User: The target is a MerR family transcriptional regulator from Exiguobacterium: MYTISEISRLTQTTAHTIRYYEKEGLLFPSRTANGVRRYDETQLTWLRFVLRLRATHMPIEQIRQYVDLFLSSSDEHDTTNDRLRLLEAHQQTVRAQLQELQQTEQMITDKIAAYRRLHPSVSTDPVRFP

The starting binder is a nanobody: EVQLVESGGGLVQAGGSLRLSCVASGINVKYRPMAWYRQPPGNERDWVATILEETTSYADSVKGRFTVSRDNAKNTLYLQMNSLEPEDTATYYCWDYKKKIWGQGTLVTVSS

The predicted pose of the binder on its target:
């Protein structure tokens, strides 16, 4: 079991943000008899999932929709396909972000190599910009 | 109305096994964040296990011996307890994280 301070440190997320996610129905911490929040490994794993969705710009409202769907799922009203559609749509957004980062990393690599060829030792060499 | 009813407790010898049941009404246990807790005699409630969606987590003292599971058709949460030790003697409670409710508990006594 982790305290809120330990979870905050492990996830590099403020205690205020963690409490906000609980208030929004995205987290389910345990409570001690004195009302102190406690988190197990399952809740740490779940918080990391929520944080990754947020870091990739999934709106809070869509994350709430996902959580509400899985909490309401039953044999009569199985929400698996609805939850899958939400996650697949976000996966496409993440794939686009990954492609942009890969292109940016390559452009930076090429730029660094060009500068190293132009400025190997002496400051009197002219600087050229493509 | 939401209710949780634990059962399956009893007297068992060390090294034995028990399966506890938590029958829910007013909620669906499918995917729901739920837990087992236990209260040893004269002590506070201790966390035992959590199930959240497809993920499970266990207290170090029960890892490898206890397994939490669900039967969606019976709307029931289970705790399979194997290789029981005298230290496992407690009243066992089912907990629903969303509604923040307890069951009434079921007593497990492990004799040496």
């Amino acid at each position: 079991m982790y305290t809120i301070s330990e979870i905050s440190r492990l996830t590099q997320t403020t205690a205020h943000t963690i409490r906000y996610y609980e208030k929004e129905g995205l987290l389910f911490p345990s409570r001690t008899a004195n009302g102190v929040r406690r988190y197990d490994e399952t809740q740490l794993t779940w918080l990391r999932f929520v944080l990754r969705l947020r870091a990739t710009h999934m709106p809070i409202e869509q994350i709430r929709q996902y959580v509400d769907l899985f909490l309401s799922s039953s044999d009569e009203h199985d929400t698996t396909n609805d939850r899958l559609r939400l996650l697949e749509a976000h996966q496409q957004t993440v794939r686009a972000q990954l492609q942009e980062l890969q292109q940016t990393e390559q452009m930076i690599t090429d730029k660094i190599a060009a500068y190293r060829r132009l400025h190997p030792s002496v400051s009197t060499d002219p600087v050229r910009f493509p | 109305e939401v209710q949780l009813v634990e059962s399956g407790g009893g007297l068992v010898q060390a090294g034995g096994s028990l399966r506890l049941s938590c029958v829910a009404s007013g909620i669906n246990v499918k995917y729901r964040p739920m837990a087992w807790y236990r209260q040893p005699p004269g002590n506070e409630r201790d966390w035992v296990a959590t199930i959240l969606e497809e993920t499970t987590s266990y207290a170090d003292s029960v890892k490898g011996r206890f397994t939490v599971s669900r039967d969606n058709a019976k709307n029931t949460l289970y705790l399979q307890m194997n290789s029981l030790e005298p230290e496992d003697t407690a009243t066992y409670y089912c907990w629903d994280y969303k509604k923040k409710i307890w069951g009434q508990g079921t007593l497990v006594t492990v004799s040496s």

What is the site like?

Reply: The target offers hydrophobic side chains at Phe28, Trp46, Phe70 and Leu71, hydroxyls at Ser30, Thr42, Ser73 and Ser74, and acids at Asp40, Glu41 and Asp75. All structures and binding outcomes here are computed, not measured. Nanobody residues are numbered sequentially, not by an antibody scheme.

User: What happens with leucine in place of Tyr31, in the binder's CDR1?

Reply: The starting design has no reliable placement on the target, so the tyrosine's partners are unknown. This mutant comes out behind in the prediction. It gives up an aromatic ring and a hydroxyl, and its placement is also uncertain.

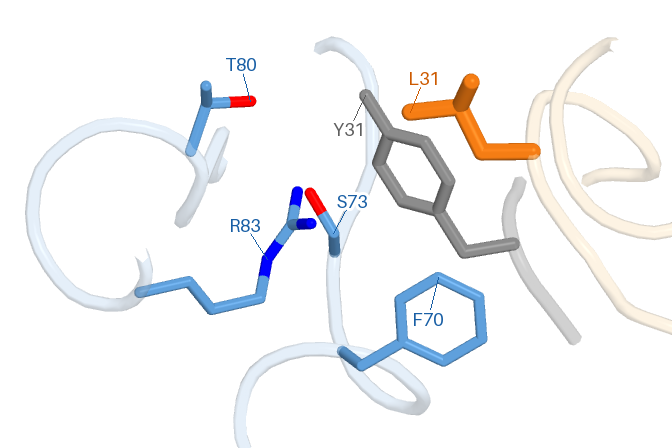
Leucine (orange) in place of Tyr31 (gray), with target residues in blue, including Phe70 and Ser73. Dashes in these pictures mark polar contacts in a single prediction; a bond that most other predictions lack is treated as absent in the text.

User: And arginine in place of Thr50, in CDR2?

Reply: The modelled interaction gets weaker than the start's. A long, positive side chain replaces a small polar one, but there are no trustworthy contacts to explain the loss.

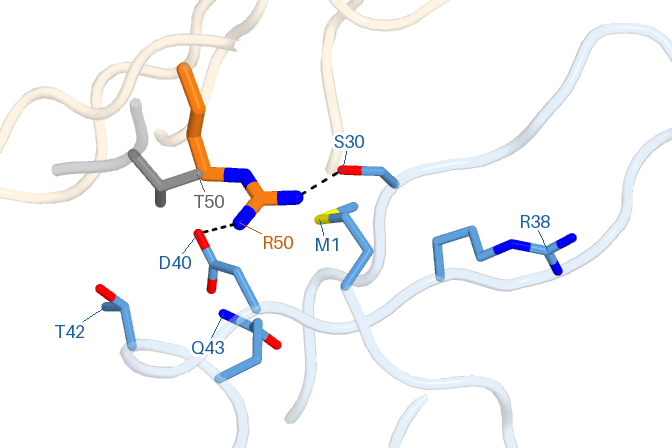
Arginine in place of Thr50, with target Asp40, Thr42 and Gln43.

User: What about isoleucine in place of Thr50?

Reply: That is predicted to be harmful too. Isoleucine keeps threonine's branching but lacks its hydroxyl, so small size or the hydroxyl may matter, though the pose remains unsettled.

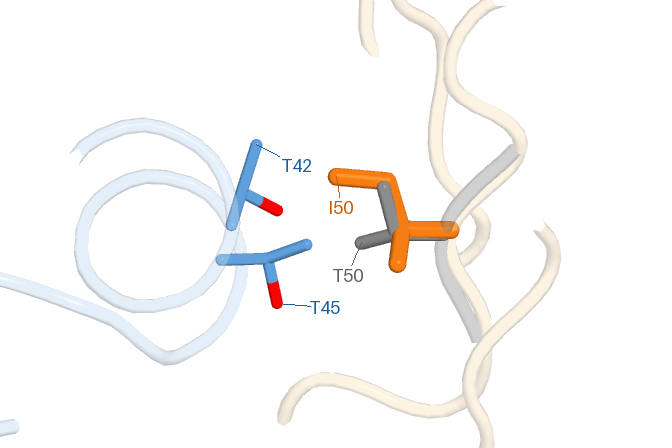
Isoleucine in place of Thr50, with target Thr42 and Thr45 and the old binder laid onto the new pose.

User: Serine in place of Glu53, also in CDR2?

Reply: The prediction puts it behind the start. The change shortens the side chain and removes a negative charge, and no dependable pose shows which matters.

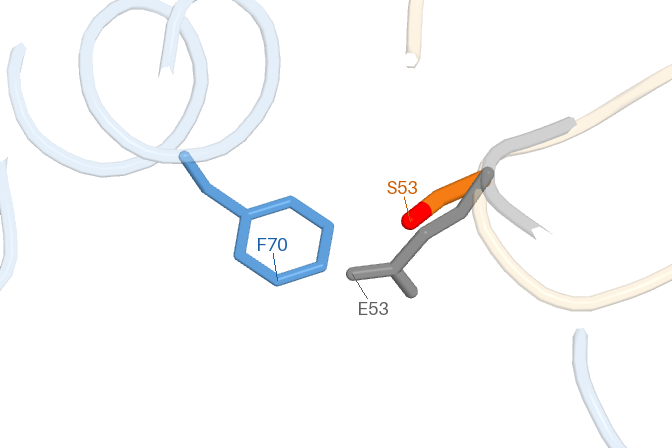
Serine in place of Glu53, with target Phe70 and the old binder overlaid on the new pose.

User: How does valine in place of Leu52, next door, fare?

Reply: The modelled interaction weakens. Valine is still hydrophobic but has less reach, although lost packing is only a guess while the binder's position is unresolved.

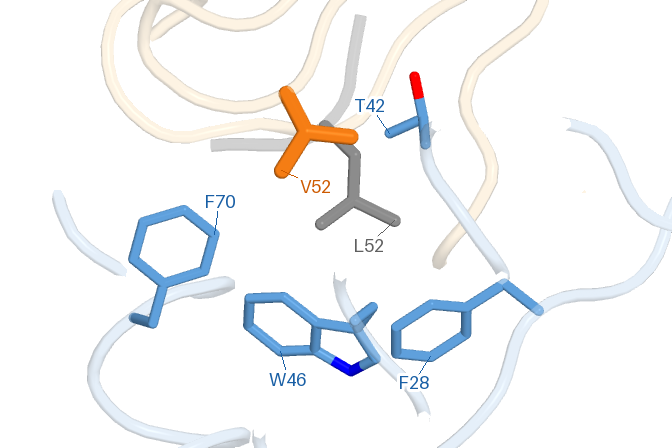
Valine in place of Leu52, with target Phe28, Thr42, Trp46 and Phe70.

User: What does lysine in place of Pro33 do in CDR1?

Reply: It is predicted to be harmful. Proline restricts the backbone, so replacing it may loosen the loop, but no reliable complex backs that up.

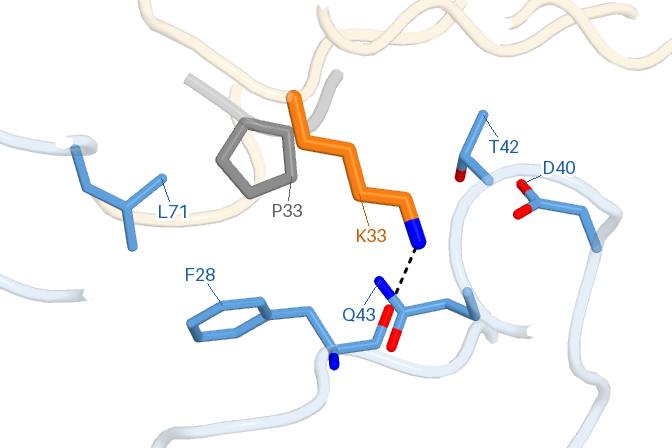
Lysine in place of Pro33, with target Phe28, Asp40 and Leu71.

User: And serine in place of Tyr31?

Reply: This mutant trails the start in the prediction, again without a settled pose. Neither leucine's hydrophobicity nor serine's hydroxyl stands in for tyrosine, which suggests that the ring matters.

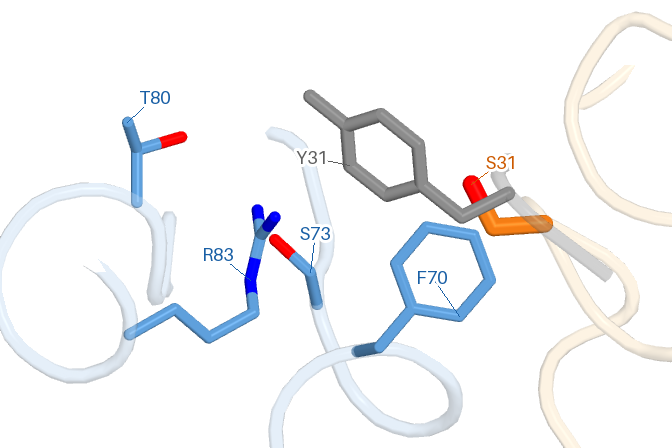
Serine in place of Tyr31, with target Phe70, Ser73 and Arg83.

User: Arginine in place of Leu52?

Reply: The modelled interaction gets weaker, so the start remains the current lead. No contacts can be assigned, but leucine is preferred to both a shorter side chain and a charged one.

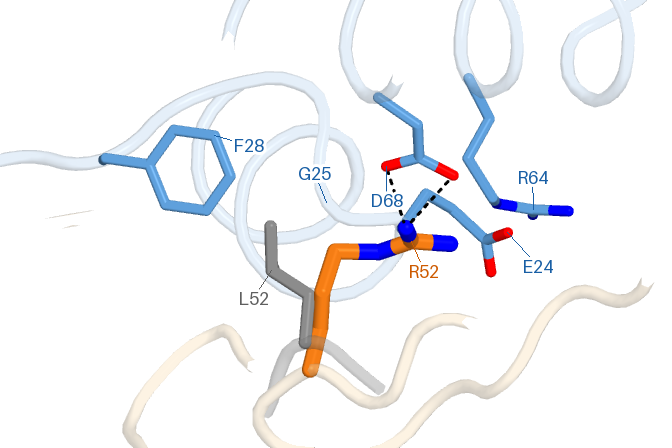
Arginine in place of Leu52, with target Glu24, Phe28 and Asp68 and the old binder laid onto the new pose.

User: What about arginine in place of Lys30, in CDR1?

Reply: The lysine has no known partners. The change is predicted to be helpful, and this mutant becomes the current lead. The binder now has a credible placement, in which its Arg30 only grazes target Phe70 and Asp78. Arginine keeps the positive charge and offers more hydrogen-bond donors, but such faint contacts do not explain the gain.

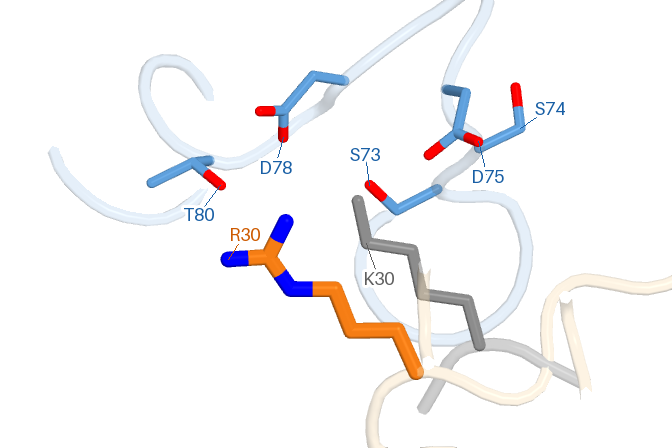
Arginine in place of Lys30, with target Ser74, Asp75 and Asp78.

User: On that background, what does lysine in place of Tyr97 do?

Reply: This CDR3 tyrosine lies against target Phe28, Pro29 and Ser30, and hydrogen-bonds to that serine. With lysine the modelled interaction gets stronger, and the change is carried forward.

Lys97 still touches target Phe28 and bonds to Ser30, while adding a hydrogen bond to the Phe28 backbone and a salt bridge with Asp40. Its carbon chain probably takes over some of the ring's packing while its charged tip pairs with the acid. Elsewhere, binder Thr55 meets target Glu41 and Thr42, and binder Ser57 bonds to the Glu41 backbone, though binder Pro33 leaves target Leu71.

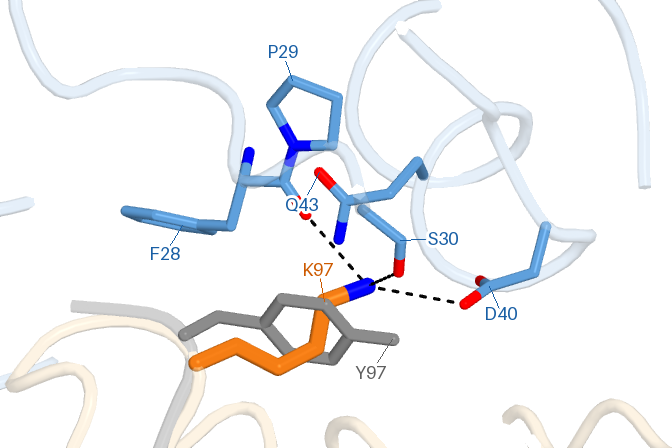
Lysine in place of Tyr97, with target Phe28, Ser30 and Asp40.

User: Suppose three changes come together: lysine in place of Arg32, methionine in place of Leu52 and leucine in place of Lys98.

Reply: In the current lead, Arg32 hydrogen-bonds to the backbone of target Leu71, Leu52 rests on target Thr42 and Trp46, and Lys98 in CDR3 lies against target Phe28 and Leu71. The mutant comes out behind in the prediction and is dropped.

Those contacts all survive, with Lys32 adding packing against target Leu71, Met52 reaching target Phe28, and binder Arg30 forming a salt bridge with target Asp75. However, the binder's framework Tyr37 loses its hydrogen bond to target Ser30, and its Thr55 and Lys97 lose packing against target Glu41 and Phe28, respectively. These losses may outweigh the gains, but no single change can be blamed.

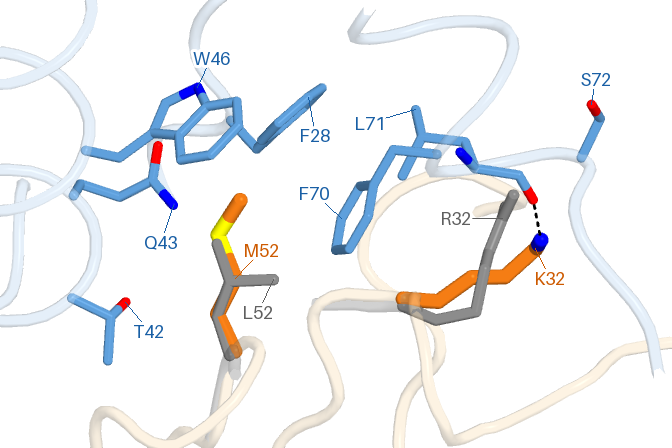
Methionine in place of Leu52 and lysine in place of Arg32, with target Phe28, Trp46 and Leu71.

User: What about tyrosine in place of Thr50?

Reply: Thr50 sits against target Asp40 and Thr42 and hydrogen-bonds to the aspartate. The modelled interaction gets much weaker, and the binder can no longer be placed reliably. Arginine and isoleucine also lost here, so the position probably needs a hydrogen-bond donor small enough for a tight space.

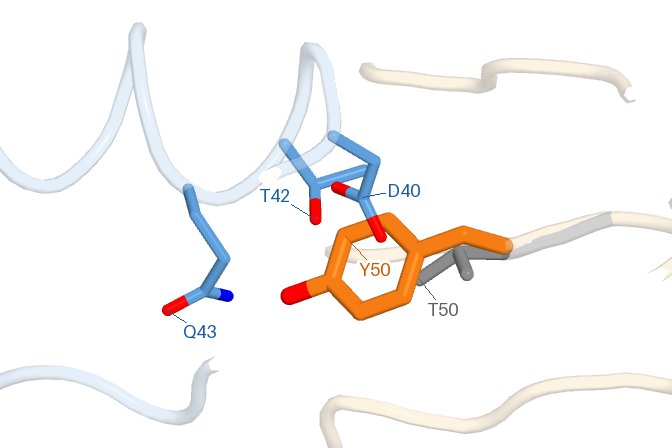
Tyrosine in place of Thr50, laid onto the earlier design's pose, with target Asp40, Thr42 and Gln43.

User: And glutamate in place of Tyr31?

Reply: In the current lead, Tyr31 leans on target Phe70 and Ser73. The change is predicted to be harmful. Glu31 still touches Phe70 and gains a salt bridge with target Arg83, while binder Pro33 and Leu52 pick up target Leu71 and Phe70. But binder Lys97 loses its salt bridge with target Asp40, and binder Thr55 and Lys98 part from target Glu41 and Phe28. As with leucine and serine, the missing ring is a plausible cause, and a new charge pair does not appear to compensate.

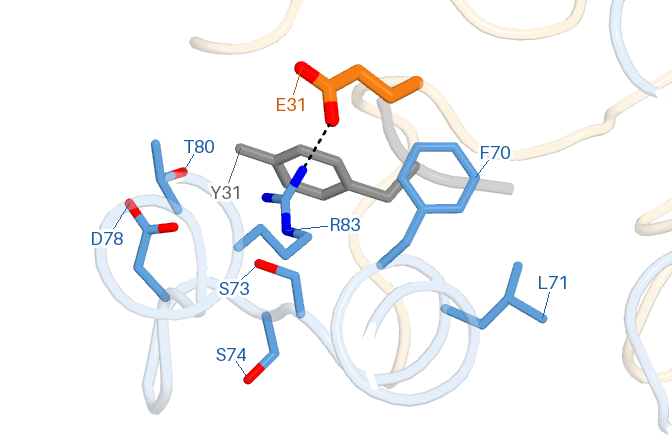
Glutamate in place of Tyr31, with target Phe70, Ser73 and Arg83.

User: How about glycine in place of Pro33, proline in place of Glu53 and valine in place of Lys97?

Reply: Pro33 touches target Phe28, Glu53 touches target Phe70, and Lys97 links target Phe28, Ser30 and Asp40. This mutant falls far behind the current lead in the prediction and has no dependable pose. Valine cannot make lysine's side-chain bonds, and removing one proline while adding another could reshape two loops, but these effects cannot be separated.

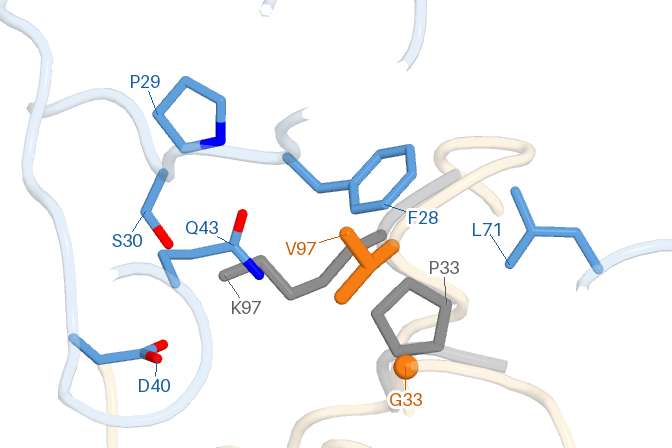
Valine in place of Lys97 and glycine in place of Pro33, laid onto the earlier design's pose, with target Phe28, Ser30 and Asp40.

User: What does aspartate in place of Asn28 do in CDR1?

Reply: The binder's Asn28 rests against target Ser74. The mutant comes out ahead in the prediction and becomes the current lead. Asp28 keeps that contact but sits near target Asp75, where like charges would ordinarily repel. Meanwhile, binder Arg30 gains a salt bridge with Asp75, and binder Lys97 loses its hydrogen bond to target Ser30. The new acid may help orient Arg30, though its own contacts do not explain the improvement.

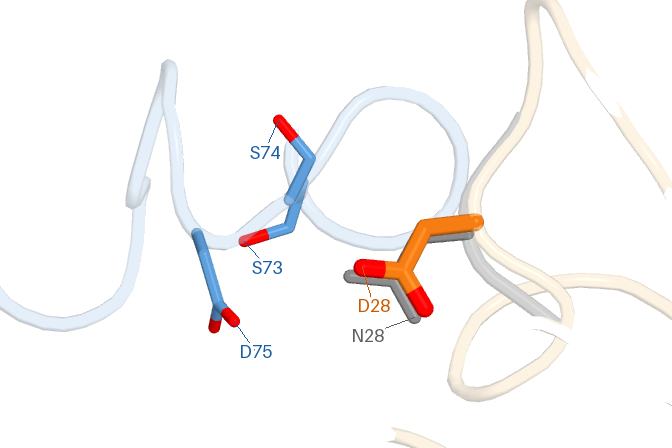
Aspartate in place of Asn28, with target Ser73, Ser74 and Asp75.

User: Serine in place of Lys99, in CDR3?

Reply: Lys99 makes no lasting contact with the target. The change is predicted to be harmless but no real help, so the current lead keeps lysine. Ser99 finds no steady partner either, which probably explains the even result, although binder Lys97 regains its bond to target Ser30.

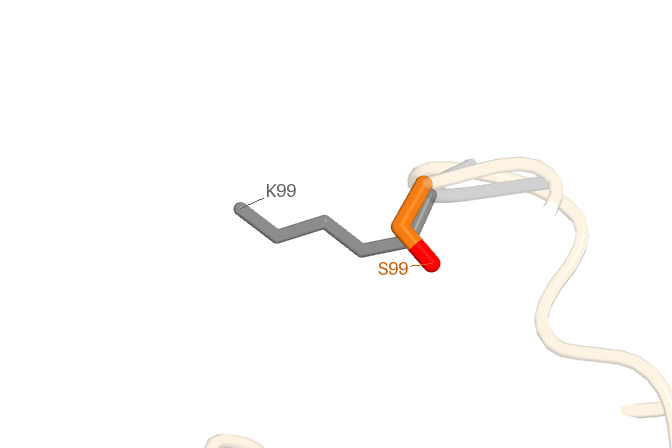
Serine in place of Lys99, with no target residue close enough to be drawn.

User: What about tyrosine in place of Asp28, valine in place of Tyr31 and valine in place of Thr55?

Reply: Asp28 touches target Ser74, Tyr31 lies across target Phe70, Ser73 and Ser74, and Thr55 meets target Glu41 and Thr42. The combination is predicted to be very harmful, leaving no credible placement. Losing the ring at position 31 fits the earlier setbacks there, but either of the other changes could contribute.

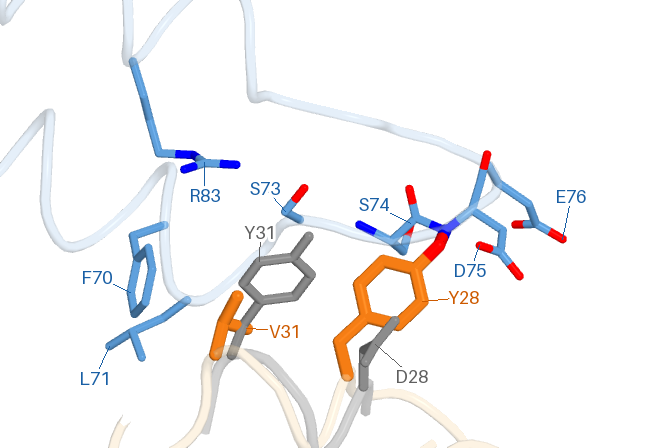
Valine in place of Tyr31 and tyrosine in place of Asp28, with target Phe70, Ser73, Ser74 and Asp75.

User: And leucine in place of Met34, valine in place of Ile51 and aspartate in place of Glu53?

Reply: Met34 in CDR1 has no steady target partner, Ile51 in CDR2 only brushes target Thr42, and Glu53 lies against target Trp46 and Phe70. The modelled interaction gets stronger, and all three changes are kept.

Leu34 and Val51 engage the target as little as their predecessors, and Asp53 retains only Phe70. Elsewhere, binder Tyr31 reaches target Leu71, binder Leu52 reaches target Phe28, and binder Lys97 recovers its bond to target Ser30, while binder Thr55 leaves target Glu41. These conservative changes may let the loops settle more snugly, but none can be credited alone.

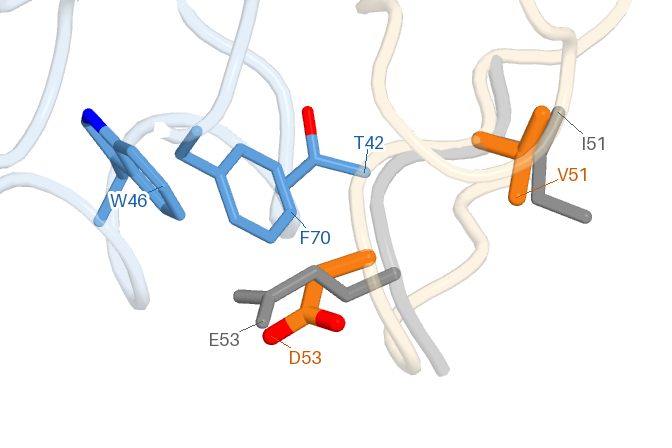
Aspartate in place of Glu53 and valine in place of Ile51, with target Thr42, Trp46 and Phe70.

User: Which design is best overall?

Reply: That mutant is, and it comes out far ahead of the start in the prediction, with a confidently modelled interface. It carries Asp28, Arg30, Leu34, Val51, Asp53 and Lys97, and its sequence is: EVQLVESGGGLVQAGGSLRLSCVASGIDVRYRPLAWYRQPPGNERDWVATVLDETTSYADSVKGRFTVSRDNAKNTLYLQMNSLEPEDTATYYCWDKKKKIWGQGTLVTVSS

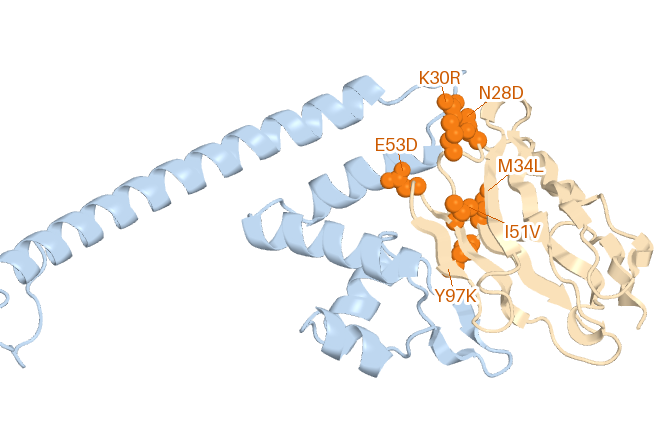
The whole final complex, with the target pale blue, the binder pale orange and the side chains that differ from the start as orange spheres.

User: So what does this target want from a binder?

Reply: The predictions favor hydrophobic packing bordered by well-placed polar groups. In CDR3, that means lysine at 97, joining target Phe28, Ser30 and Asp40, with binder Lys98 lying against target Phe28 and Leu71. In CDR2, they favor a small hydroxyl-bearing threonine at 50 for target Asp40, and leucine at 52 for target Phe28, Thr42 and Trp46. In CDR1, they favor an aromatic tyrosine at 31 against target Phe70 and Leu71, proline at 33 against target Phe28, and arginine at 30 pairing with target Asp75, accompanied by aspartate at 28. The binder's Arg32, Tyr37 and Ser57 add hydrogen bonds, and its framework Trp47 rests on target Met1 and Asp40.

The predictions argue against larger side chains at binder position 50, losing the ring at 31, shortening or charging 52, and replacing Pro33. Position 53 accepts either acid, while serine fares worse in the starting design. An added contact is best judged across the whole modelled interface, since even a new salt bridge can come with losses elsewhere.